The target is a Rieske domain-containing protein from Bacillaceae.

Target sequence: MGLDIKVCNFDELIEKEPYTVALEGIEVGIIKWQGELFAYENNCAHIGGPVCLGGVFNKVSLVLNEDKTVEKECVSEDELRLVCPWHGFEYDLKTGESVFSKRFKLRKFNSFTKCNEVFIEM

Starting binder sequence: SKRMIQREFRLTLQYLEMLRRQSSDPETRRLITDKQREARGLLRQIDATPASDNARLQIIAARERRSHAALMAQI

Computed backbone of the complex, before any changes:
């Protein structure tokens, strides 16, 4: 049987700024983006770095000239990443999957809002 | 946000300092010191960039991330 644990109020969450809380011996980061909630253990799949403390970033793509020099850098508004500050591993915000290697994935928790209160399903 | 990018830069710099102190190899220490200097320069660019200019902030942060990942793969 799972438990729904209240962790904060929804309007206390700042867009794309992780909120960390200690739950049952682990640290969990909660991110609000466009009204949706994403919750991950603050434990990088590589060697345990604080992946949620590094923040949420837009994907930036390089557009190259034919000679492989950089023509421009493009910021994606719809693709966000969690970036571990230790070794720079990047994870897709929606899935928790590493963009570099499919074998690395963050532990994801279900979360929801009820009457302006944010819960995590443990 | 600009505040979270600045925080990420500081966490990265702290981790690099820990690695530098633990390394006995002079070339590795030099590479880390060079990266710290580069990251501080990029952080100054972040500090000078208005919080409303998210595209510029994200581009600078991505440059730091690419450089950091390259160093980590090297050492």
């Amino acid at each position: 049987m799972g438990l729904d644990i209240k962790v904060c109020n929804f309007d206390e969450l700042i867009e794309k700024e992780p909120y960390t809380v200690a739950l049952e011996g682990i640290e969990v980061g909660i991110i609000k983006w466009q009204g949706e909630l994403f919750a991950y253990e603050n434990n990088c799949a590589h060697i345990g770095g604080p992946v949620c403390l590094g923040g949420v970033f837009n994907k930036v793509s390089l557009v190259l000239n034919e000679d492989k020099t950089v023509e421009k850098e493009c910021v994606s508004e719809d693709e966000l990443r969690l970036v571990c500050p230790w070794h720079g591993f990047e994870y897709d915000l929606k899935t928790g999957e590493s963009v570099f290697s499919k074998r690395f994935k963050l532990r994801k928790f279900n979360s929801f809002t009820k009457c302006n209160e944010v819960f995590i399903e443990m | 946000s600009k505040r979270m990018i600045q925080r990420e830069f500081r966490l990265t710099l702290q981790y690099l300092e820990m690695l530098r102190r633990q390394s006995s190899d002079p070339e590795t220490r030099r590479l880390i010191t060079d990266k710290q200097r580069e990251a501080r320069g990029l952080l100054r660019q972040i500090d000078a960039t208005p919080a409303s200019d998210n595209a510029r902030l994200q581009i600078i942060a991505a440059r730091e991330r690419r450089s950091h990942a390259a160093l980590m793969a090297q050492i």

All the structures and binding effects we discuss are computed predictions, not measurements.

## Step 1: Glu8

We begin with p.Glu8Phe, in the binder's first helix, where the glutamate rests against the target's Gly54 and Phe57.

Predicted affinity rises, and this becomes the parent sequence, the design we build on. The phenylalanine keeps those neighbours and also reaches target Val83 and Pro85. A ring probably suits this nonpolar patch better than a charge does. Nearby, binder Met4 shifts to target Gly55 and Val56, and binder Thr12 loses its hydrogen bond to target Pro85.

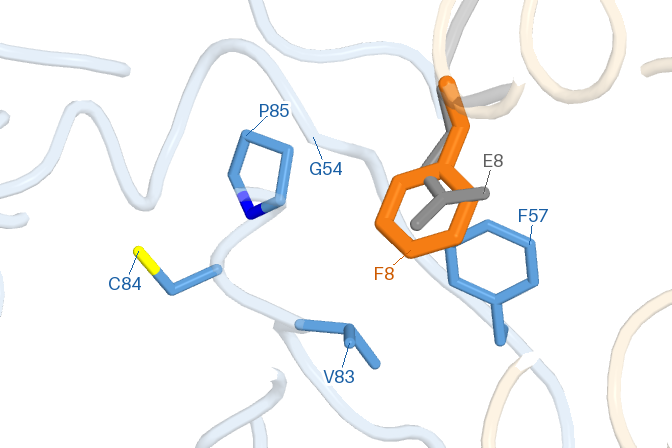
Here is p.Glu8Phe, with the old side chain in gray, the new one in orange, and target residues including Phe57, Val83 and Pro85 in blue. Each close-up shows one of several predicted models, with close polar atoms joined by dashes; some don't hold up in repeat predictions, and the text doesn't count them.

## Step 2: Thr12

Binder Thr12 now only grazes target Pro85. What happens with p.Thr12Gln?

Predicted affinity is essentially unchanged, so we keep the parent sequence. Glutamine lies against Pro85 and hydrogen-bonds to its backbone, but the cost of ordering a flexible side chain may offset that gain.

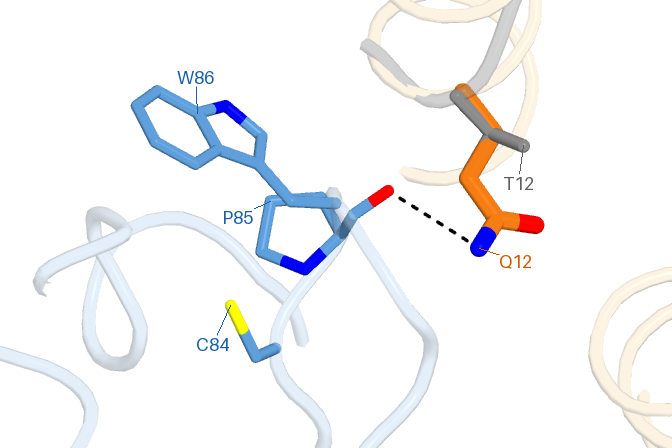
We see p.Thr12Gln beside target Cys84, Pro85 and Trp86.

## Step 3: Gln58, Ala62, Arg65

In helix 3, we combine p.Gln58Phe, p.Ala62Gly and p.Arg65Lys. Gln58 hydrogen-bonds to the backbone of target Asn58, and Ala62 touches target Val60. Arg65 lies across target Phe57 and Val83 and forms a salt bridge with Glu90.

This design is predicted to bind far more weakly. Phenylalanine reaches Phe57 but gives up the hydrogen bond, glycine loses Val60, and lysine keeps the salt bridge while losing Phe57. Any of these losses could matter, and glycine may also loosen the helix.

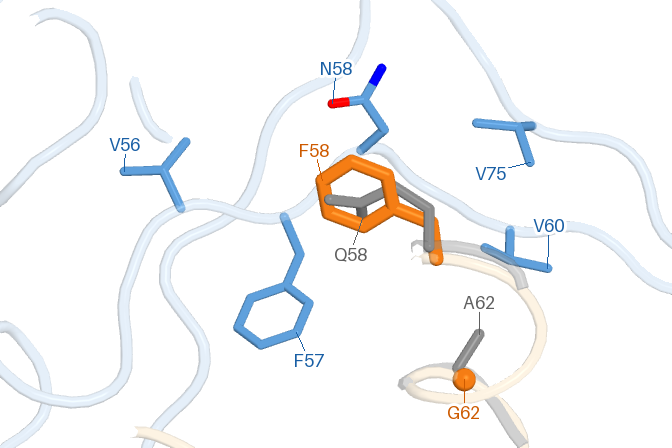
Mutations p.Gln58Phe and p.Ala62Gly appear with target Phe57, Asn58, Val60 and Val75.

## Step 4: Leu11, Arg66, His68

Next come p.Leu11Ala, p.Arg66Tyr and p.His68Tyr. Leu11 covers target Leu53 and Pro85, Arg66 touches target Leu62 and pairs with Glu73, and His68 hydrogen-bonds to the backbone of target Trp86.

The predicted effect is negative. Both tyrosines hydrogen-bond to the target's backbone, but the salt bridge is gone and alanine scarcely reaches Pro85. Those losses may outweigh the additions.

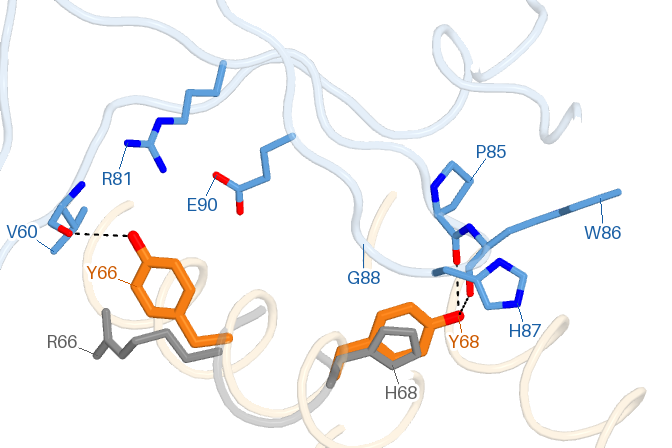
Target Val60, Pro85, Trp86 and His87 accompany p.His68Tyr and p.Arg66Tyr.

## Step 5: Thr12, Gln58, Ile59

Now take p.Thr12Ile, p.Gln58Tyr and p.Ile59Lys. Thr12 brushes target Pro85, Gln58 bonds to target Asn58, and Ile59 sits against target Glu73 and Val75.

Predicted affinity falls. The new isoleucine settles onto Pro85, and lysine keeps the same neighbours. Tyrosine trades the Asn58 backbone hydrogen bond for one to target Lys16, possibly a poor exchange.

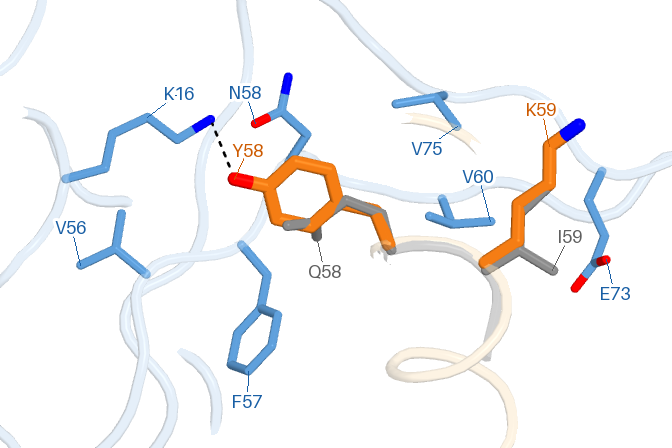
This view shows p.Gln58Tyr and p.Ile59Lys with target Lys16, Asn58, Glu73 and Val75.

## Step 6: Asn54, Gln58, Arg65

Here we have p.Asn54Gln, p.Gln58Glu and p.Arg65Gly. Binder Asn54 skims target Asn58, the partner of Gln58, while Arg65 spans target Phe57, Val83 and Glu90.

The variant is predicted to bind worse. Glutamate preserves the backbone hydrogen bond and adds a salt bridge to target Lys16, but neither Gln54 nor Gly65 holds a contact. Removing the arginine is a plausible cause.

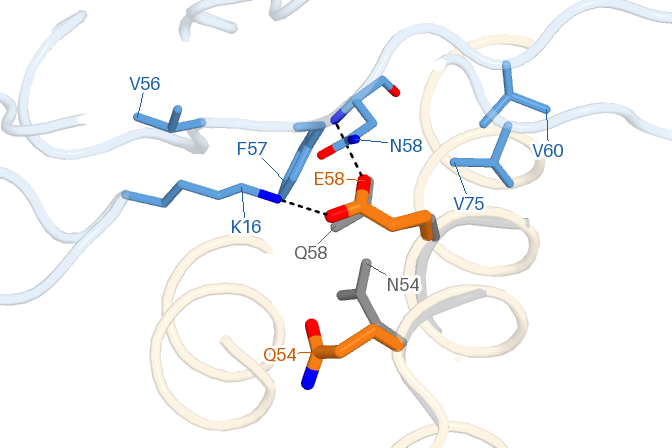
We see p.Gln58Glu and p.Asn54Gln with target Lys16, Phe57 and Asn58.

## Step 7: Met4, Thr12, Ile59

Consider p.Met4Gln, p.Thr12Gln and p.Ile59Leu. Met4 lies on target Gly55 and Val56, Thr12 grazes target Pro85, and Ile59 meets target Glu73 and Val75.

The predicted effect is about neutral, and the parent sequence stays. Gln4 moves to target Glu17, Gln12 bonds to the Pro85 backbone, and leucine adds target Val60. These positions may be tolerant, or the effects may cancel.

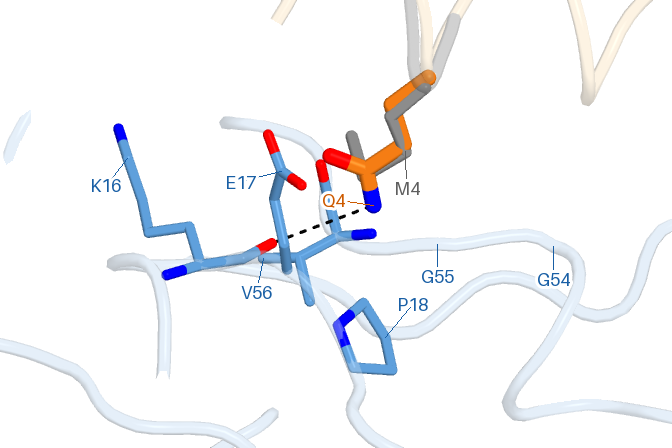
Here p.Met4Gln appears with target Glu17, Gly55 and Val56.

## Step 8: Thr12, Glu64, Ser67

This step joins p.Thr12Gln with p.Glu64Asp and p.Ser67Gln. Thr12 lightly touches target Pro85, and the other two, in helix 3, have no lasting target contact.

The design is predicted to bind more tightly, and all three mutations enter the parent sequence. Their own contacts don't explain why: Gln12 only grazes Pro85, and the others still have no partner. Elsewhere, binder Met4, Arg7 and Gln58 gain packing against target Glu17, Leu53 and Phe57, respectively. The helices may be seated a little differently, but we cannot credit any one mutation.

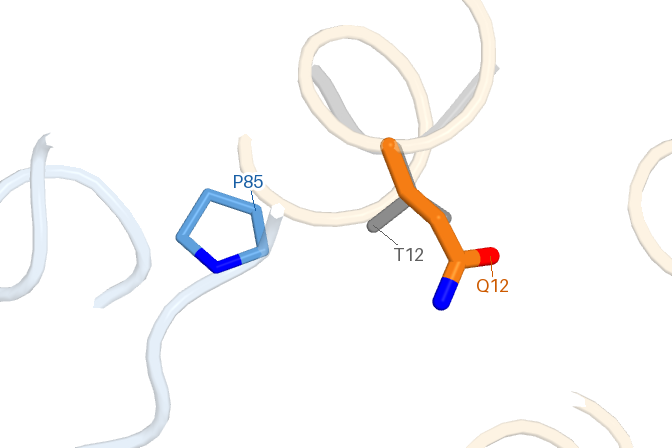
Mutation p.Thr12Gln is shown beside target Pro85.

## Step 9: Gln58, Ile59, His68

On that new background, we try p.Gln58Asp, p.Ile59Leu and p.His68Phe. Gln58 and His68 hydrogen-bond to the target's backbone at Asn58 and Trp86, and Ile59 touches target Glu73 and Val75.

Predicted affinity falls sharply. Both hydrogen bonds disappear: aspartate hardly reaches the surface, and a phenyl ring has no polar group. Since the leucine appeared in a neutral combination earlier, the other mutations are likelier causes.

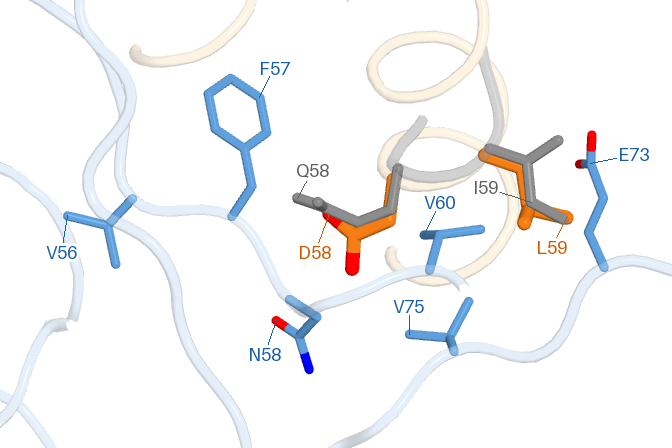
Target Asn58, Val60, Glu73 and Val75 are drawn with p.Gln58Asp and p.Ile59Leu.

## Step 10: Arg7, Tyr15, His68

Next are p.Arg7Trp, p.Tyr15Val and p.His68Tyr. The old residues hydrogen-bond to the target's Leu53 backbone, His87 and Trp86 backbone, respectively.

The result is predicted to bind more weakly. Tyr68 keeps its backbone bond, but tryptophan offers only packing at target Leu53 and Gly54, and valine touches only Trp86. Losing polar contacts from helix 1 may be responsible.

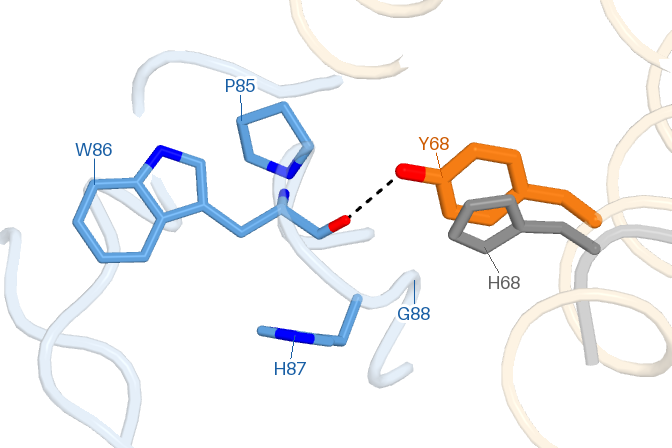
Here is p.His68Tyr with target Trp86, His87 and Gly88.

## Step 11: Phe8, Leu11, Gln12

What about p.Phe8Met, p.Leu11Val and p.Gln12Glu? Phe8 covers target Gly54, Phe57 and Val83 through Pro85. Leu11 bridges target Leu53 and Pro85, and Gln12 brushes that proline.

The predicted effect is strongly negative. Methionine loses target Cys84, valine loses Leu53, and glutamate stays at the margin. The nonpolar patch is probably less well filled.

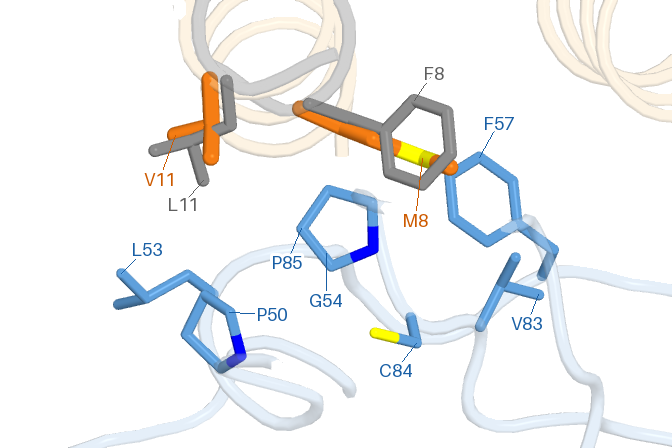
We see p.Phe8Met and p.Leu11Val with target Leu53, Phe57, Cys84 and Pro85.

## Step 12: Lys35

Mutation p.Lys35Met changes a helix 2 residue with no persistent target contact.

Predicted affinity holds about level, and we keep the lysine. Methionine finds no partner either, presumably because this position lies outside the interface.

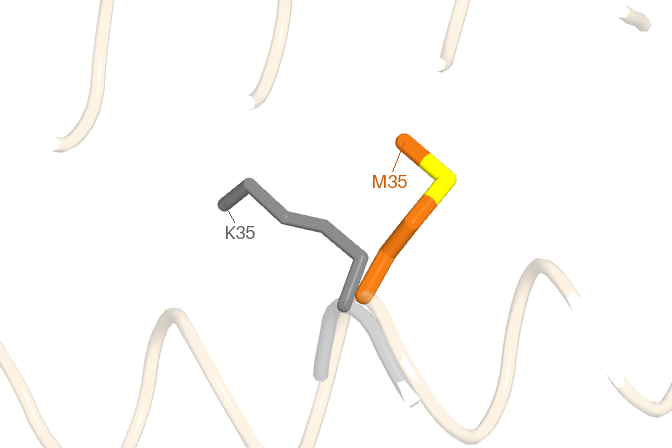
Here p.Lys35Met has no target residue near enough to draw.

## Step 13: Ser1, Ile5, Asn54

We turn to p.Ser1Phe, p.Ile5Ala and p.Asn54Asp. The binder's N-terminal serine hydrogen-bonds to target Glu17. Ile5 skims target Gly54 and Phe57, and binder Asn54 grazes target Asn58.

This variant is predicted to bind much worse. Phe1 lies against Phe57 instead of Glu17, while Ala5 and Asp54 hold no contact. Binder Met4 also leaves Glu17, so releasing that part of the target may contribute.

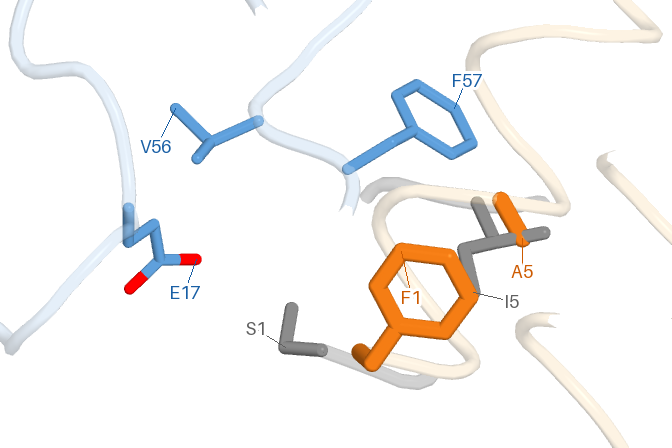
Mutations p.Ser1Phe and p.Ile5Ala appear with target Glu17, Val56 and Phe57.

## Step 14: Met72

With p.Met72His, we replace a helix 3 residue that leans on target His87.

Predicted affinity falls. The new histidine bonds to the His87 backbone and touches target Phe89, but binder His68 loses its bond to target Trp86, and binder Arg65 leaves target Phe57. Flexible methionine may better accommodate the surrounding contacts.

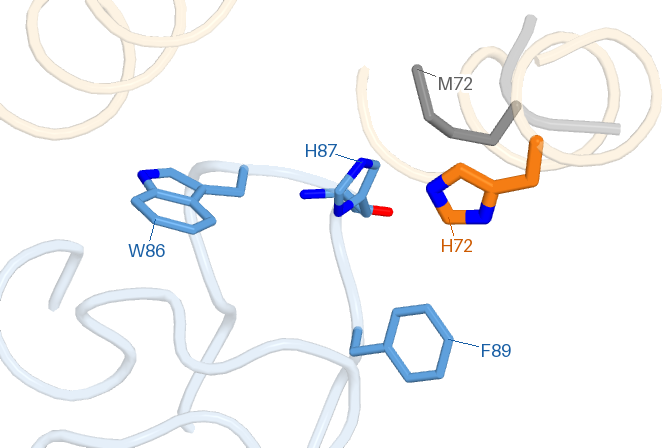
This view places p.Met72His beside target Trp86, His87 and Phe89.

## Step 15: Ala62

Binder Ala62 sits against target Val60, and p.Ala62Leu enlarges it.

The predicted effect is negative. Leucine still touches Val60, but binder Ile59, Arg63 and Arg66 lose contacts with target Val75, Glu73 and Leu62, respectively. The added bulk probably props this stretch of helix away from the target.

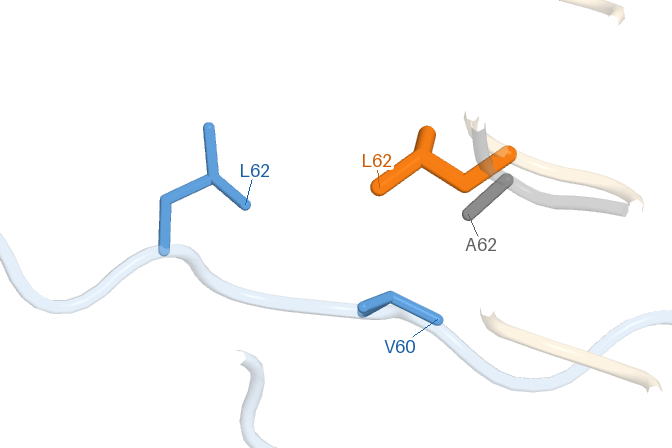
Here is the binder's p.Ala62Leu with the target's Val60 and Leu62.

## Step 16: Arg7, Gln58, Ile59

Now we combine p.Arg7Glu, p.Gln58Ala and p.Ile59Met. Arg7 and Gln58 bond to the target's backbone at Leu53 and Asn58, while Ile59 rests on target Glu73 and Val75.

Predicted affinity falls steeply. Methionine retains its neighbours, but glutamate scarcely meets Leu53 and alanine touches only Val75. The missing backbone hydrogen bonds are a likely reason.

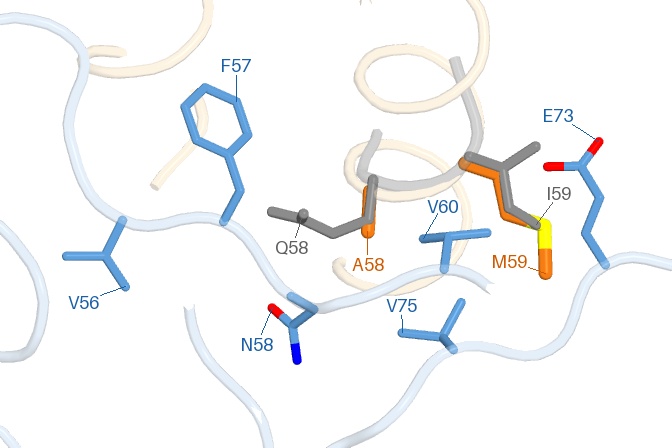
Target Asn58, Glu73 and Val75 accompany p.Gln58Ala and p.Ile59Met.

## Step 17: Phe8, Gln12, Arg63

Take p.Phe8Arg, p.Gln12Met and p.Arg63Ala. Phe8 occupies the patch around target Val83, Gln12 grazes target Pro85, and Arg63 pairs with target Glu73.

The design is predicted to bind far worse. Arg8 keeps most of the ring's neighbours but brings charge into nonpolar surroundings, which is probably costly. Met12 remains marginal, and alanine removes the salt bridge, another possible cause.

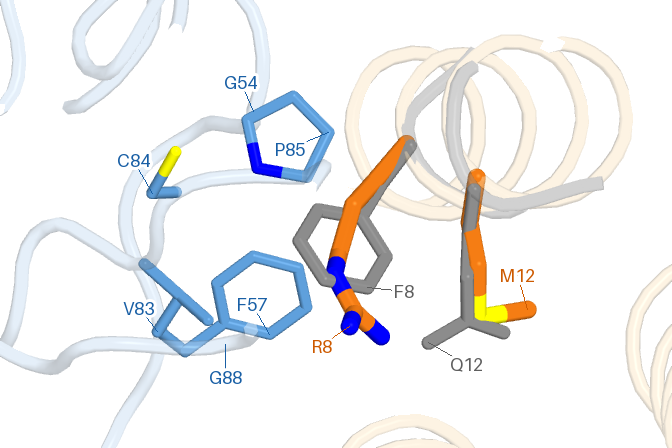
We see p.Phe8Arg and p.Gln12Met with target Phe57, Val83 and Pro85.

## Step 18: Ile5

Mutation p.Ile5Met alters a residue in light contact with target Gly54 and Phe57.

Predicted binding hardly changes, so the parent sequence stands. Methionine sits more firmly on Phe57, but may add little because other binder residues already cover that ring.

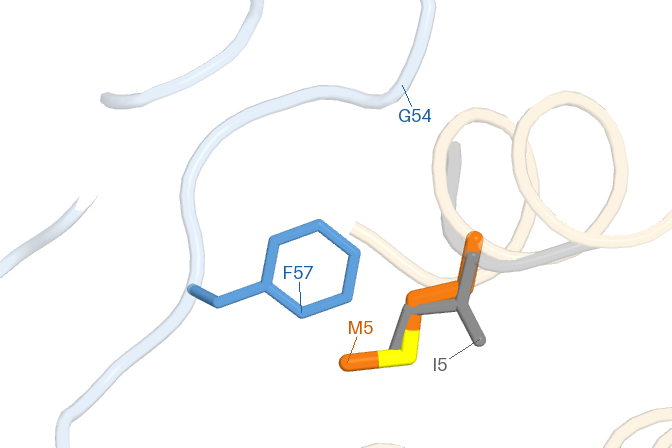
Here p.Ile5Met appears beside target Gly54 and Phe57.

## Step 19: Met4, Tyr15, Arg65

Consider p.Met4Leu, p.Tyr15Glu and p.Arg65His. Met4 touches target Glu17 and Gly55, Tyr15 meets target Trp86 and His87, and Arg65 spans target Phe57, Val83 and Glu90.

The variant is predicted to bind more weakly. Leucine keeps only Glu17, glutamate keeps only Trp86, and histidine preserves the packing without the Glu90 salt bridge. The lost polar contacts may explain the decline.

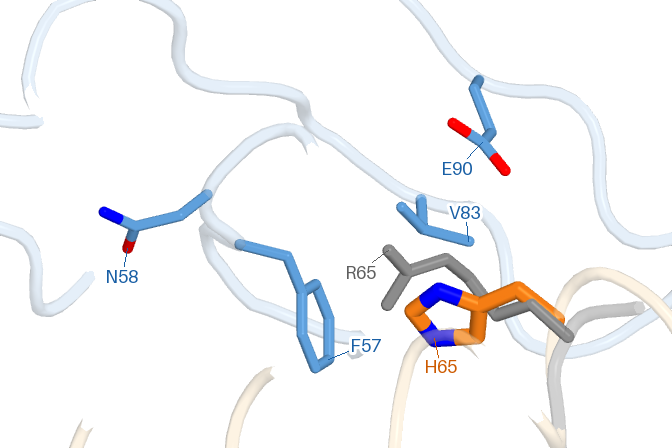
Mutation p.Arg65His is shown with target Phe57, Val83 and Glu90.

## What the predictions favor

Our best design comes from step 8 and carries p.Glu8Phe, p.Thr12Gln, p.Glu64Asp and p.Ser67Gln. It is predicted to bind far better than the start, and its interface is modelled with confidence.

Final binder sequence: SKRMIQRFFRLQLQYLEMLRRQSSDPETRRLITDKQREARGLLRQIDATPASDNARLQIIAARDRRQHAALMAQI

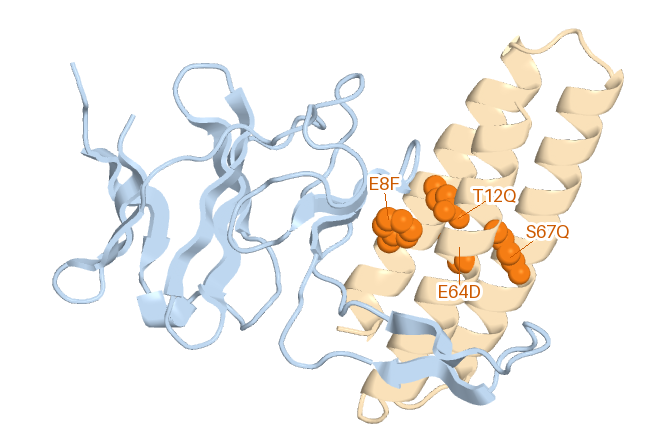
The whole final complex shows the target in pale blue, the binder in pale orange, and side chains that differ from the start as orange spheres.

So what does this target want? On binder helix 1, the predictions favor phenylalanine at position 8, against target Phe57, Val83 and Pro85. That is the only gain we can trace to a single mutation. On helix 3, single mutations favor small alanine over leucine at 62, and methionine over histidine at 72.

The remaining advice rests on combined mutations, so it is less certain. The predictions favor keeping binder Leu11 for nonpolar packing, Ser1 and Tyr15 for hydrogen bonds to target Glu17 and His87, and binder Arg7, Gln58 and His68 for bonds to the target's backbone. They also favor arginines at 63, 65 and 66, facing target Glu73 and Glu90.

They argue against charge at position 8, against shortening the side chains that carry the interface, and against gaining a new contact at the expense of established ones.